User: A leucine on a target loop meets three binder side chains at once. What are these proteins?

Model: The target is the G:T/U mismatch-specific uracil/thymine DNA-glycosylase from Euzebya, possibly one domain of it, and its partner is a 66-residue minibinder. All structures and outcomes here are computed, not measured.

Target: MPTPAPDPDLQPIDDVLPTRVANLRLLICGINPGVASARTNRHYAGPGNRFWPALSASGLVPHLVGPDDQHLLPGWGIGMTNLVARPSARATEVTAAELRDGGERLLAFVAQHRPVVTAVLGVTTFRIAFAQPTAQRGPQPDRPDLWVLDNPSGLNAHTSVTALATALAAAGRAAGLDPAR

Starting binder: MMSLLEQFLRALRDEDFDRASEVLQEAWDESYETGKGMTLDELIAMSKEFDEARAEHAANADSEQQ

Computed backbone of the complex, before any changes:
């Protein structure tokens, strides 16, 4: 039950999860909510964020989607969470300690909800959260259900919609998601 | 008045990738928010064209370095 806080104190946003855990195939994990996301209780709501175009282009969803459609994702086998619940204006405000605690919480969350694939959106963030300074994009060698993808934030001038869409499609195929056409 | 597509193609021709990126984002937003504008297939094609032009520009710059 979401309880957004439109007052000056920003609140964590709700995870997007299916009612039945067995329906969760692909878990998308961001860093933490930005201001726009916290104010709207919508994942990746910030201006210029490339996540929703990339998801729309990935073939994992049947039509163009945006932040107001996040509630539809569980029916398609897709869930959404963050490493750190605390909102901030910039992801760089999140401390290394918060990221490490977030990594531990993510693994516990994954054990509880059992997604087939978990995709963390941010290479640098993953390296810190999991103490793996050389981790690369893609499925992780020692844990192939855990994937690293690029950060979709508009502040990352080098993230492309097409590259992220391709990566999401690959993670989705590994998660057993059928193309939505 | 230039369409978003015309603005995008002009920005790519000018190698103004910041502007091309802004117009591309506007095209995605317009289609989502209004249900009109470019189709999903057209948005995907524009995004692919943007990435290809940017990659070609980067490759040309690298090949000219000594």
């Amino acid at each position: 039950m979401p309880t957004p806080a439109p007052d000056p104190d920003l609140q964590p946003i709700d995870d997007v999860l299916p009612t039945r855990v067995a329906n969760l195939r692909l878990l998308i994990c961001g860093i933490n909510p930005g201001v726009a996301s916290a104010r709207t209780n919508r994942h990746y709501a910030g201006p210029g964020n490339r996540f929703w175009p990339a998801l729309s282009a990935s073939g994992l969803v049947p039509h163009l989607v945006g932040p107001d459609d996040q509630h539809l994702l569980p029916g398609w086998g897709i869930g959404m969470t963050n490493l750190v619940a605390r909102p901030s204006a910039r992801a760089t405000e999140v401390t290394a300690a918060e990221l490490r605690d977030g990594g531990e919480r993510l693994l516990a969350f994954v054990a509880q909800h059992r997604p087939v694939v978990t995709a963390v959106l941010g290479v640098t963030t993953f390296r810190i959260a999991f103490a793996q300074p050389t981790a690369q994009r893609g499925p992780q060698p020692d844990r192939p259900d855990l994937w690293v993808l690029d950060n979709p934030s508009g502040l990352n001038a080098h993230t492309s919609v097409t590259a992220l869409a391709t990566a999401l499609a690959a993670a989705g195929r590994a998660a057993g998601l059928d193309p939505a056409r | 008045m230039m369409s978003l597509l015309e603005q995008f193609l002009r920005a790519l021709r000018d190698e103004d990738f910041d502007r091309a990126s802004e117009v591309l984002q506007e095209a995605w937003d317009e289609s989502y928010e209004t249900g009109k504008g470019m189709t999903l297939d057209e948005l995907i094609a524009m995004s692919k064209e943007f990435d290809e032009a940017r990659a070609e520009h980067a490759a040309n710059a690298d090949s000219e370095q000594q």

That leucine is the target's Leu64, contacted by Trp28 and Tyr32 on the binder's second helix and Leu40 on its third. Each round changes the working design, the best binder so far.

User: What does L43E do?

Model: Leu43, on the binder's third helix, only grazes the target's Leu64, yet the swap ranks far worse. No reliable binding arrangement emerges. The leucine may support the binder's own fold, a role that suits a charge poorly.

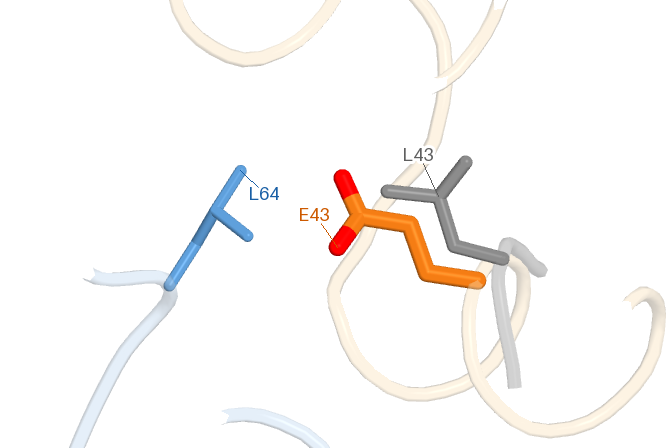
L43E is overlaid on the earlier pose near Leu64, with the old side chain gray, the new one orange and target residues blue. Each close-up shows one of several predicted models, with close polar atoms joined by dashes; the text goes by what most predictions agree on, which may be fewer bonds.

User: And W28F?

Model: The binder's Trp28 rests against the target's Pro53, Ser56 and Leu64. Phenylalanine is predicted to destabilize the complex greatly, and the binder's placement becomes uncertain. One ring probably covers too little of this patch.

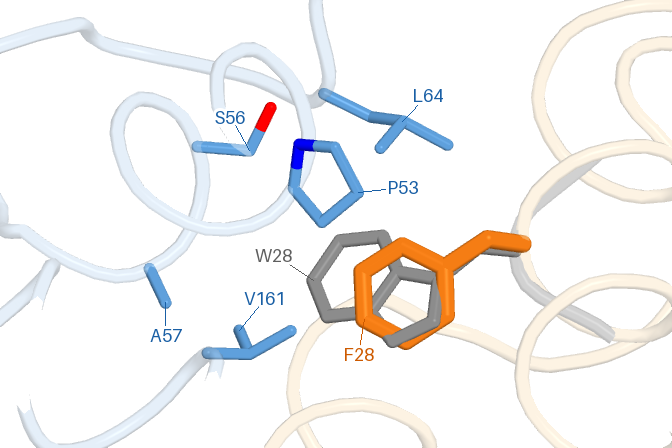
W28F is overlaid on the earlier pose near the target's Pro53, Ser56 and Leu64.

User: What about W28A?

Model: This removes the rings lying on those same three residues. It ranks far lower, with no dependable fit, again suggesting that the patch needs a broad side chain.

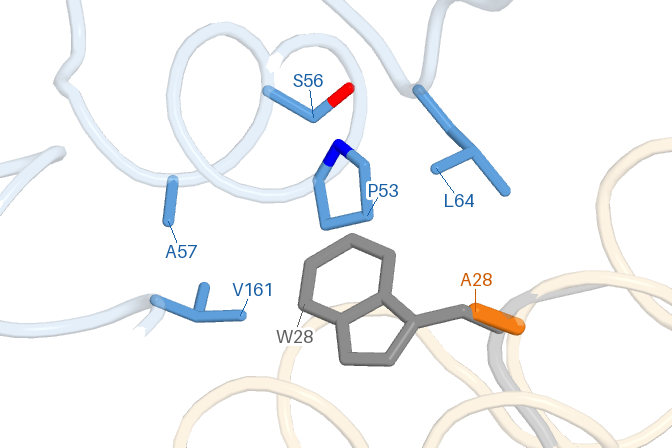
W28A appears on the earlier pose beside the target's Pro53, Ser56 and Leu64.

User: How does L40A fare?

Model: The binder's Leu40 nestles against the target's Ser56, His63 and Leu64. Alanine is expected to reduce affinity sharply. No convincing complex forms, perhaps because a methyl group cannot reach those partners.

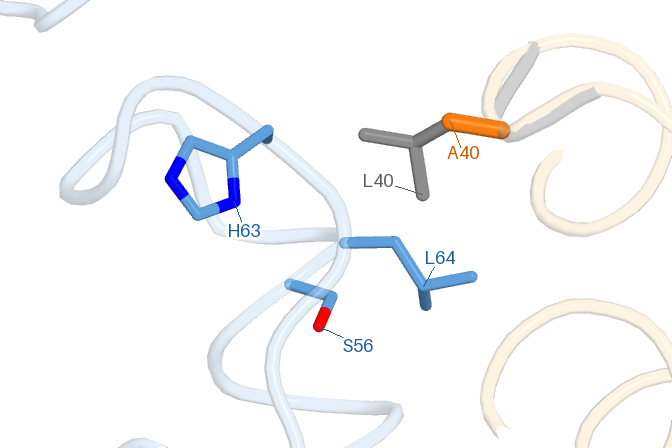
L40A is placed on the earlier pose by the target's Ser56, His63 and Leu64.

User: And Q25E/L40M?

Model: Gln25, on the binder's second helix, touches the target's Gly48, while Leu40 has the three partners just named. The pair ranks far worse. Methionine keeps all three, and glutamate stays on Gly48 and adds a hydrogen bond to its backbone, so the contacts don't explain the drop.

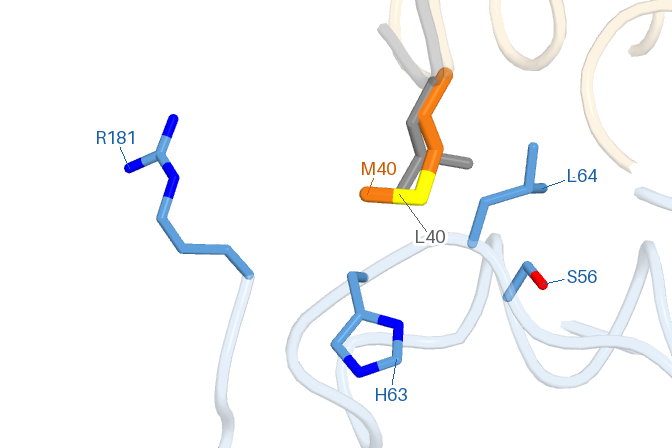
L40M is shown with the target's Ser56, His63, Leu64 and Arg181.

User: What happens with K48F?

Model: Lys48, on the binder's third helix, just brushes the target's Thr162. A large destabilization is predicted, with no trustworthy binding position. The rigid ring may be too bulky here.

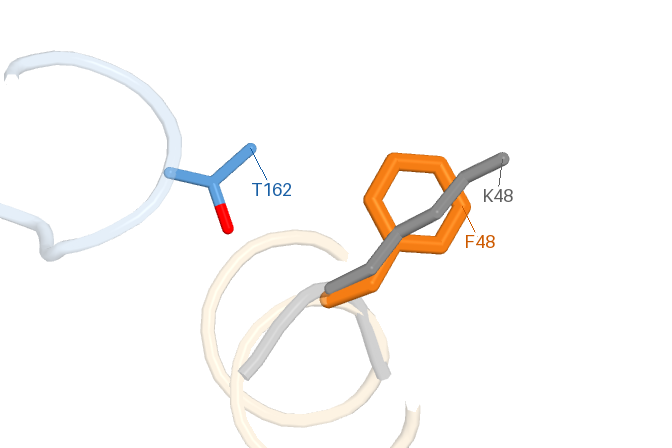
K48F is overlaid on the earlier pose next to the target's Thr162.

User: And R54L?

Model: The binder's Arg54 hydrogen-bonds to the backbone of the target's Ala157. Leucine ranks far lower. It leans on the target's His158 instead, which apparently cannot make up for a bond its side chain is unable to form.

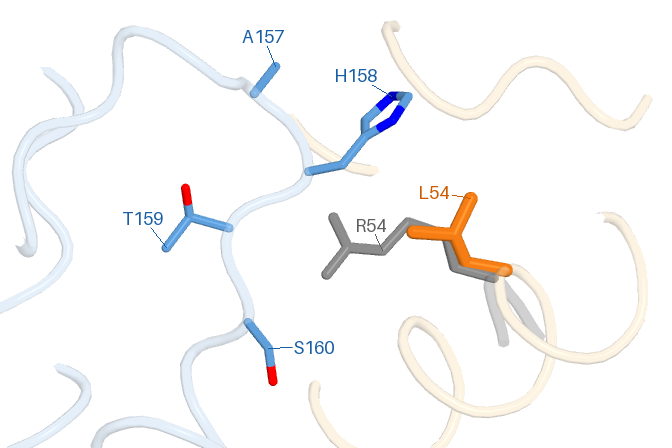
R54L is shown beside the target's Ala157, His158, Thr159 and Ser160.

User: What about Y32E/L40E?

Model: The binder's Tyr32 lies along the target's Leu64 through Pro67 and Asp69, hydrogen-bonding to Asp69 and the Asp68 backbone. Leu40 covers the target's Ser56, His63 and Leu64. Expected affinity falls steeply, and no reliable arrangement remains. Negative charges plausibly suit neither the nonpolar surface nor the aspartates, though either swap could be responsible.

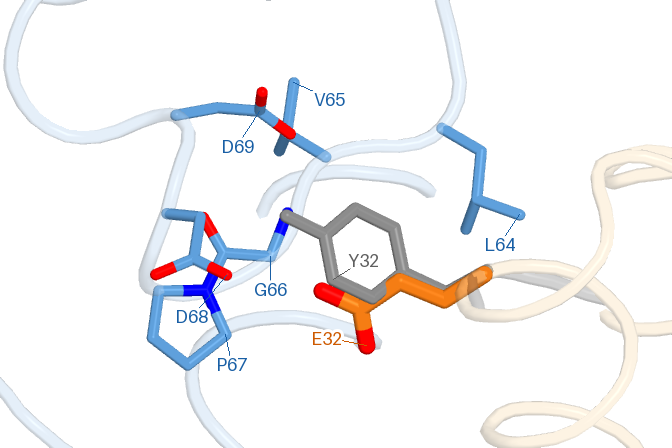
Y32E is set on the earlier pose along the target's Leu64 through Asp69.

User: How about I44Y/K48V?

Model: On the binder's third helix, Ile44 contacts the target's Ala57 and Lys48 skims its Thr162. This combination ranks far worse. Tyrosine keeps Ala57 and both new residues touch Thr162, but the binder's Leu40 loses His63 and Leu64. The larger ring may lever the helix away, though the swaps' effects cannot be separated.

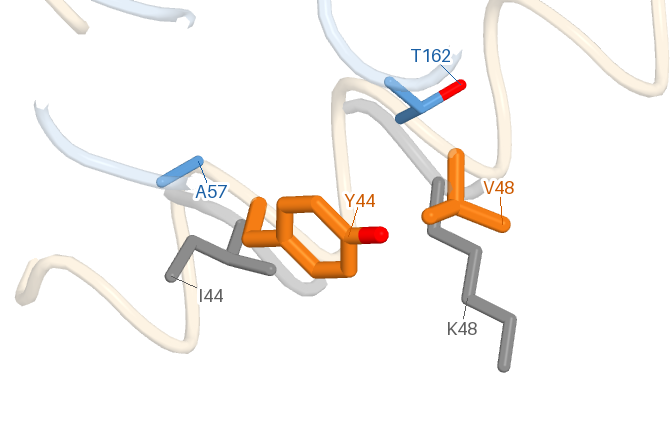
I44Y/K48V is shown with the target's Ala57 and Thr162.

User: And Y32F/I44L?

Model: Tyr32 holds the target's Leu64 to Asp69 stretch, and Ile44 its Ala57. The pair is predicted to destabilize the complex severely. The binder lands elsewhere, with Phe32 on the target's Arg100 and Ala131, and Leu44 on its Thr124 and Ile128. Losing the hydrogen-bonding hydroxyl could explain this, but Leu44 may contribute.

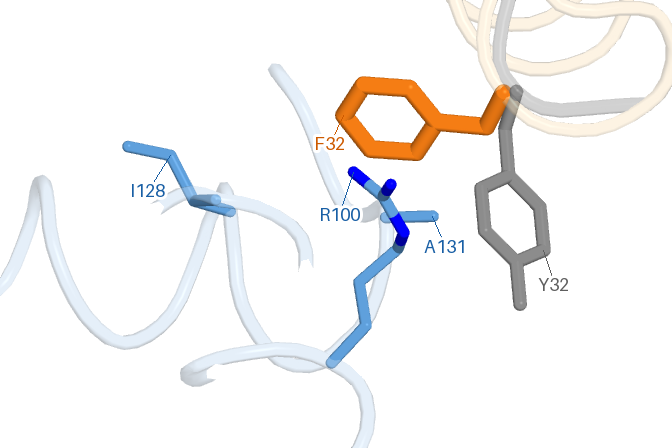
Y32F is shown near the target's Arg100, Ile128 and Ala131, with the old binder laid onto the new pose.

User: What does L40G do?

Model: It strips away the side chain touching the target's Ser56, His63 and Leu64. The design ranks much lower and finds no dependable position. As with alanine, lost packing is a likely cause, and glycine may also loosen the helix.

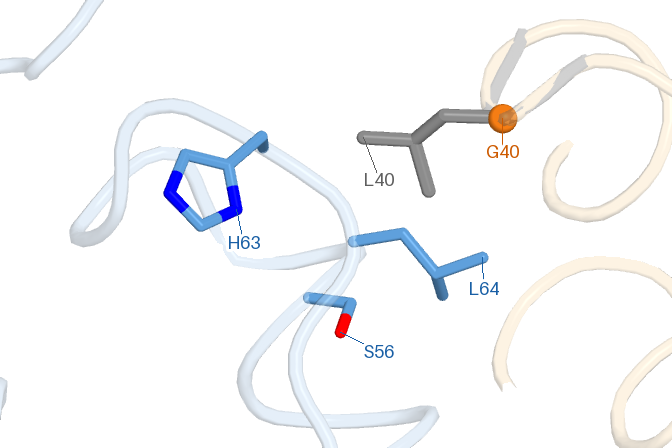
L40G is overlaid on the earlier pose by the target's Ser56, His63 and Leu64.

User: And Q25H/Y32V?

Model: Gln25 meets the target's Gly48, and Tyr32 its Leu64 to Asp69 stretch. Together the swaps are expected to reduce affinity greatly, leaving the placement unresolved. Valine lacks tyrosine's reach and hydroxyl, a plausible cause, although histidine's share is unknown.

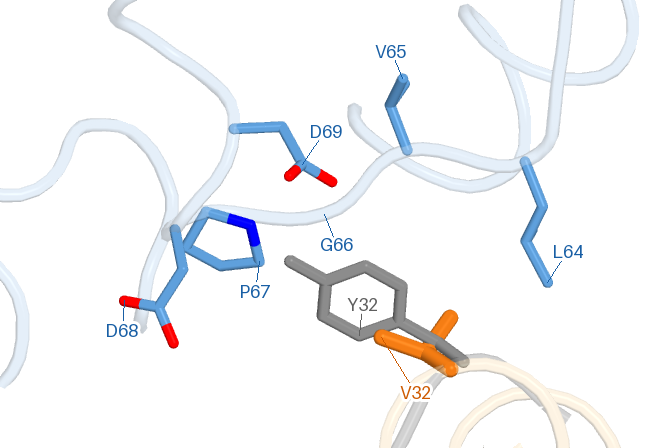
Y32V appears on the earlier pose beside the target's Leu64 through Asp69.

User: What about K48L?

Model: Lys48 has only its faint contact with the target's Thr162. This swap ranks better and enters the working design. Leucine settles against Thr162, probably offering a nonpolar surface without phenylalanine's bulk. Valine also reaches that threonine, but its outcome is entangled with I44Y.

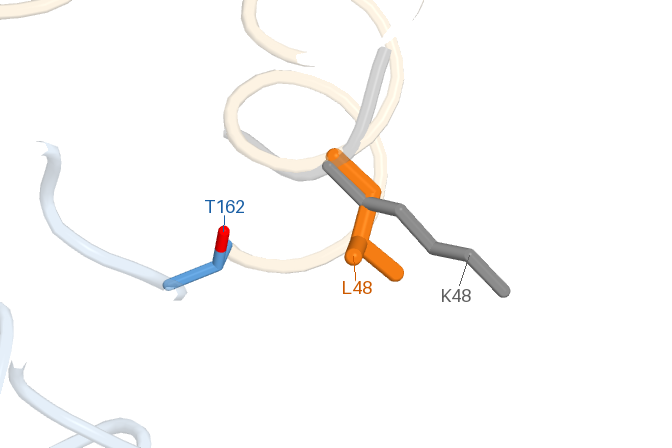
K48L is shown against the target's Thr162.

User: And M38Y?

Model: Met38, in a binder loop, has no consistent contact with the target. Tyrosine ranks far below the K48L design and yields no convincing complex. Interface contacts offer no explanation, though the binder's fold may be disturbed.

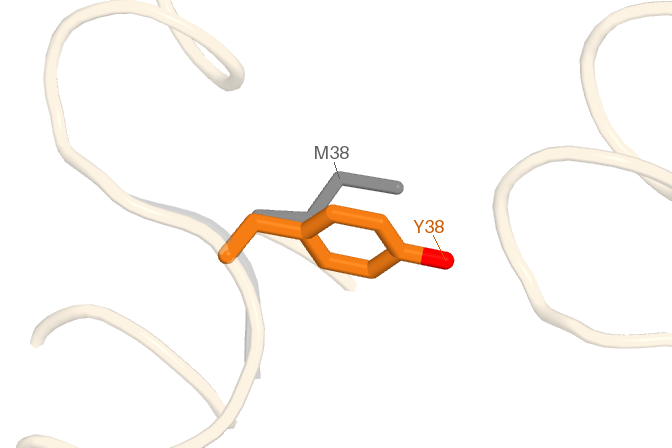
M38Y is overlaid on the earlier pose, with no target residue close enough to draw.

User: How does S21D/Q25L fare?

Model: On the binder's second helix, Ser21 grazes the target's Arg50 and Gln25 touches its Gly48. The pair is predicted to stabilize the complex, and both swaps join K48L in the working design. Asp21 forms a salt bridge with Arg50, while Leu25 lies against Gly48 and Arg50. The binder's Trp28 also gains the target's Ala57 and Val161, and the target's Thr162 trades its hydrogen bond with the binder's Asp51 for one with the Ser47 backbone. Charge pairing and nonpolar packing may both help, but neither swap is tested alone.

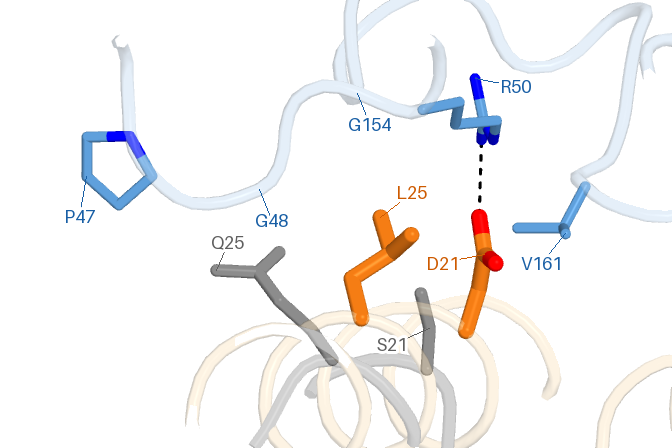
S21D/Q25L is shown with the target's Pro47, Gly48, Arg50, Gly154 and Val161.

User: And L25D?

Model: The binder's Leu25 now rests on the target's Gly48 and Arg50. Aspartate ranks far worse, so leucine stays. Asp25 hardly reaches Gly48, Trp28 loses its added partners, and the Thr162 bond reverts to Asp51. Despite the nearby arginine, this position seems to favor nonpolar bulk over negative charge.

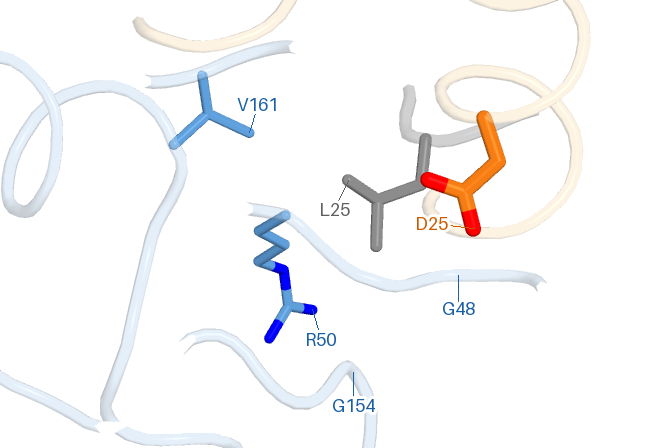
L25D is shown near the target's Gly48, Arg50, Gly154 and Val161.

User: Which design comes out on top?

Model: S21D/Q25L/K48L, which ranks far better than the start and has a confidently predicted interface.

Final binder: MMSLLEQFLRALRDEDFDRADEVLLEAWDESYETGKGMTLDELIAMSLEFDEARAEHAANADSEQQ

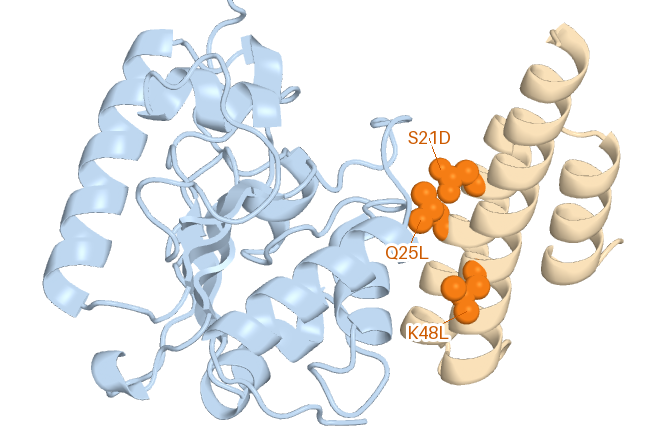
The whole final complex has the target in pale blue, the binder in pale orange and the changed side chains as orange spheres.

User: So what does this target want from a binder?

Model: The predictions favor the binder's Trp28 and Leu40 packing around the target's Ser56 and Leu64, with Tyr32 laying its ring and hydroxyl along the stretch ending at Asp69. They favor an acid at binder position 21 facing the target's Arg50, and leucines at 25 and 48, near its Gly48 and Thr162. The binder's unchanged Asp29, Asp41 and Asp51 supply polar contacts to the target's Gly48 backbone, Arg181 and Ser160, respectively.

They also favor keeping the binder's Arg54 and Ile44, though Ile44 changes only in paired swaps. They argue against shrinking binder positions 28 or 40, an acid at 25 or 43, phenylalanine at 48 and tyrosine at 38.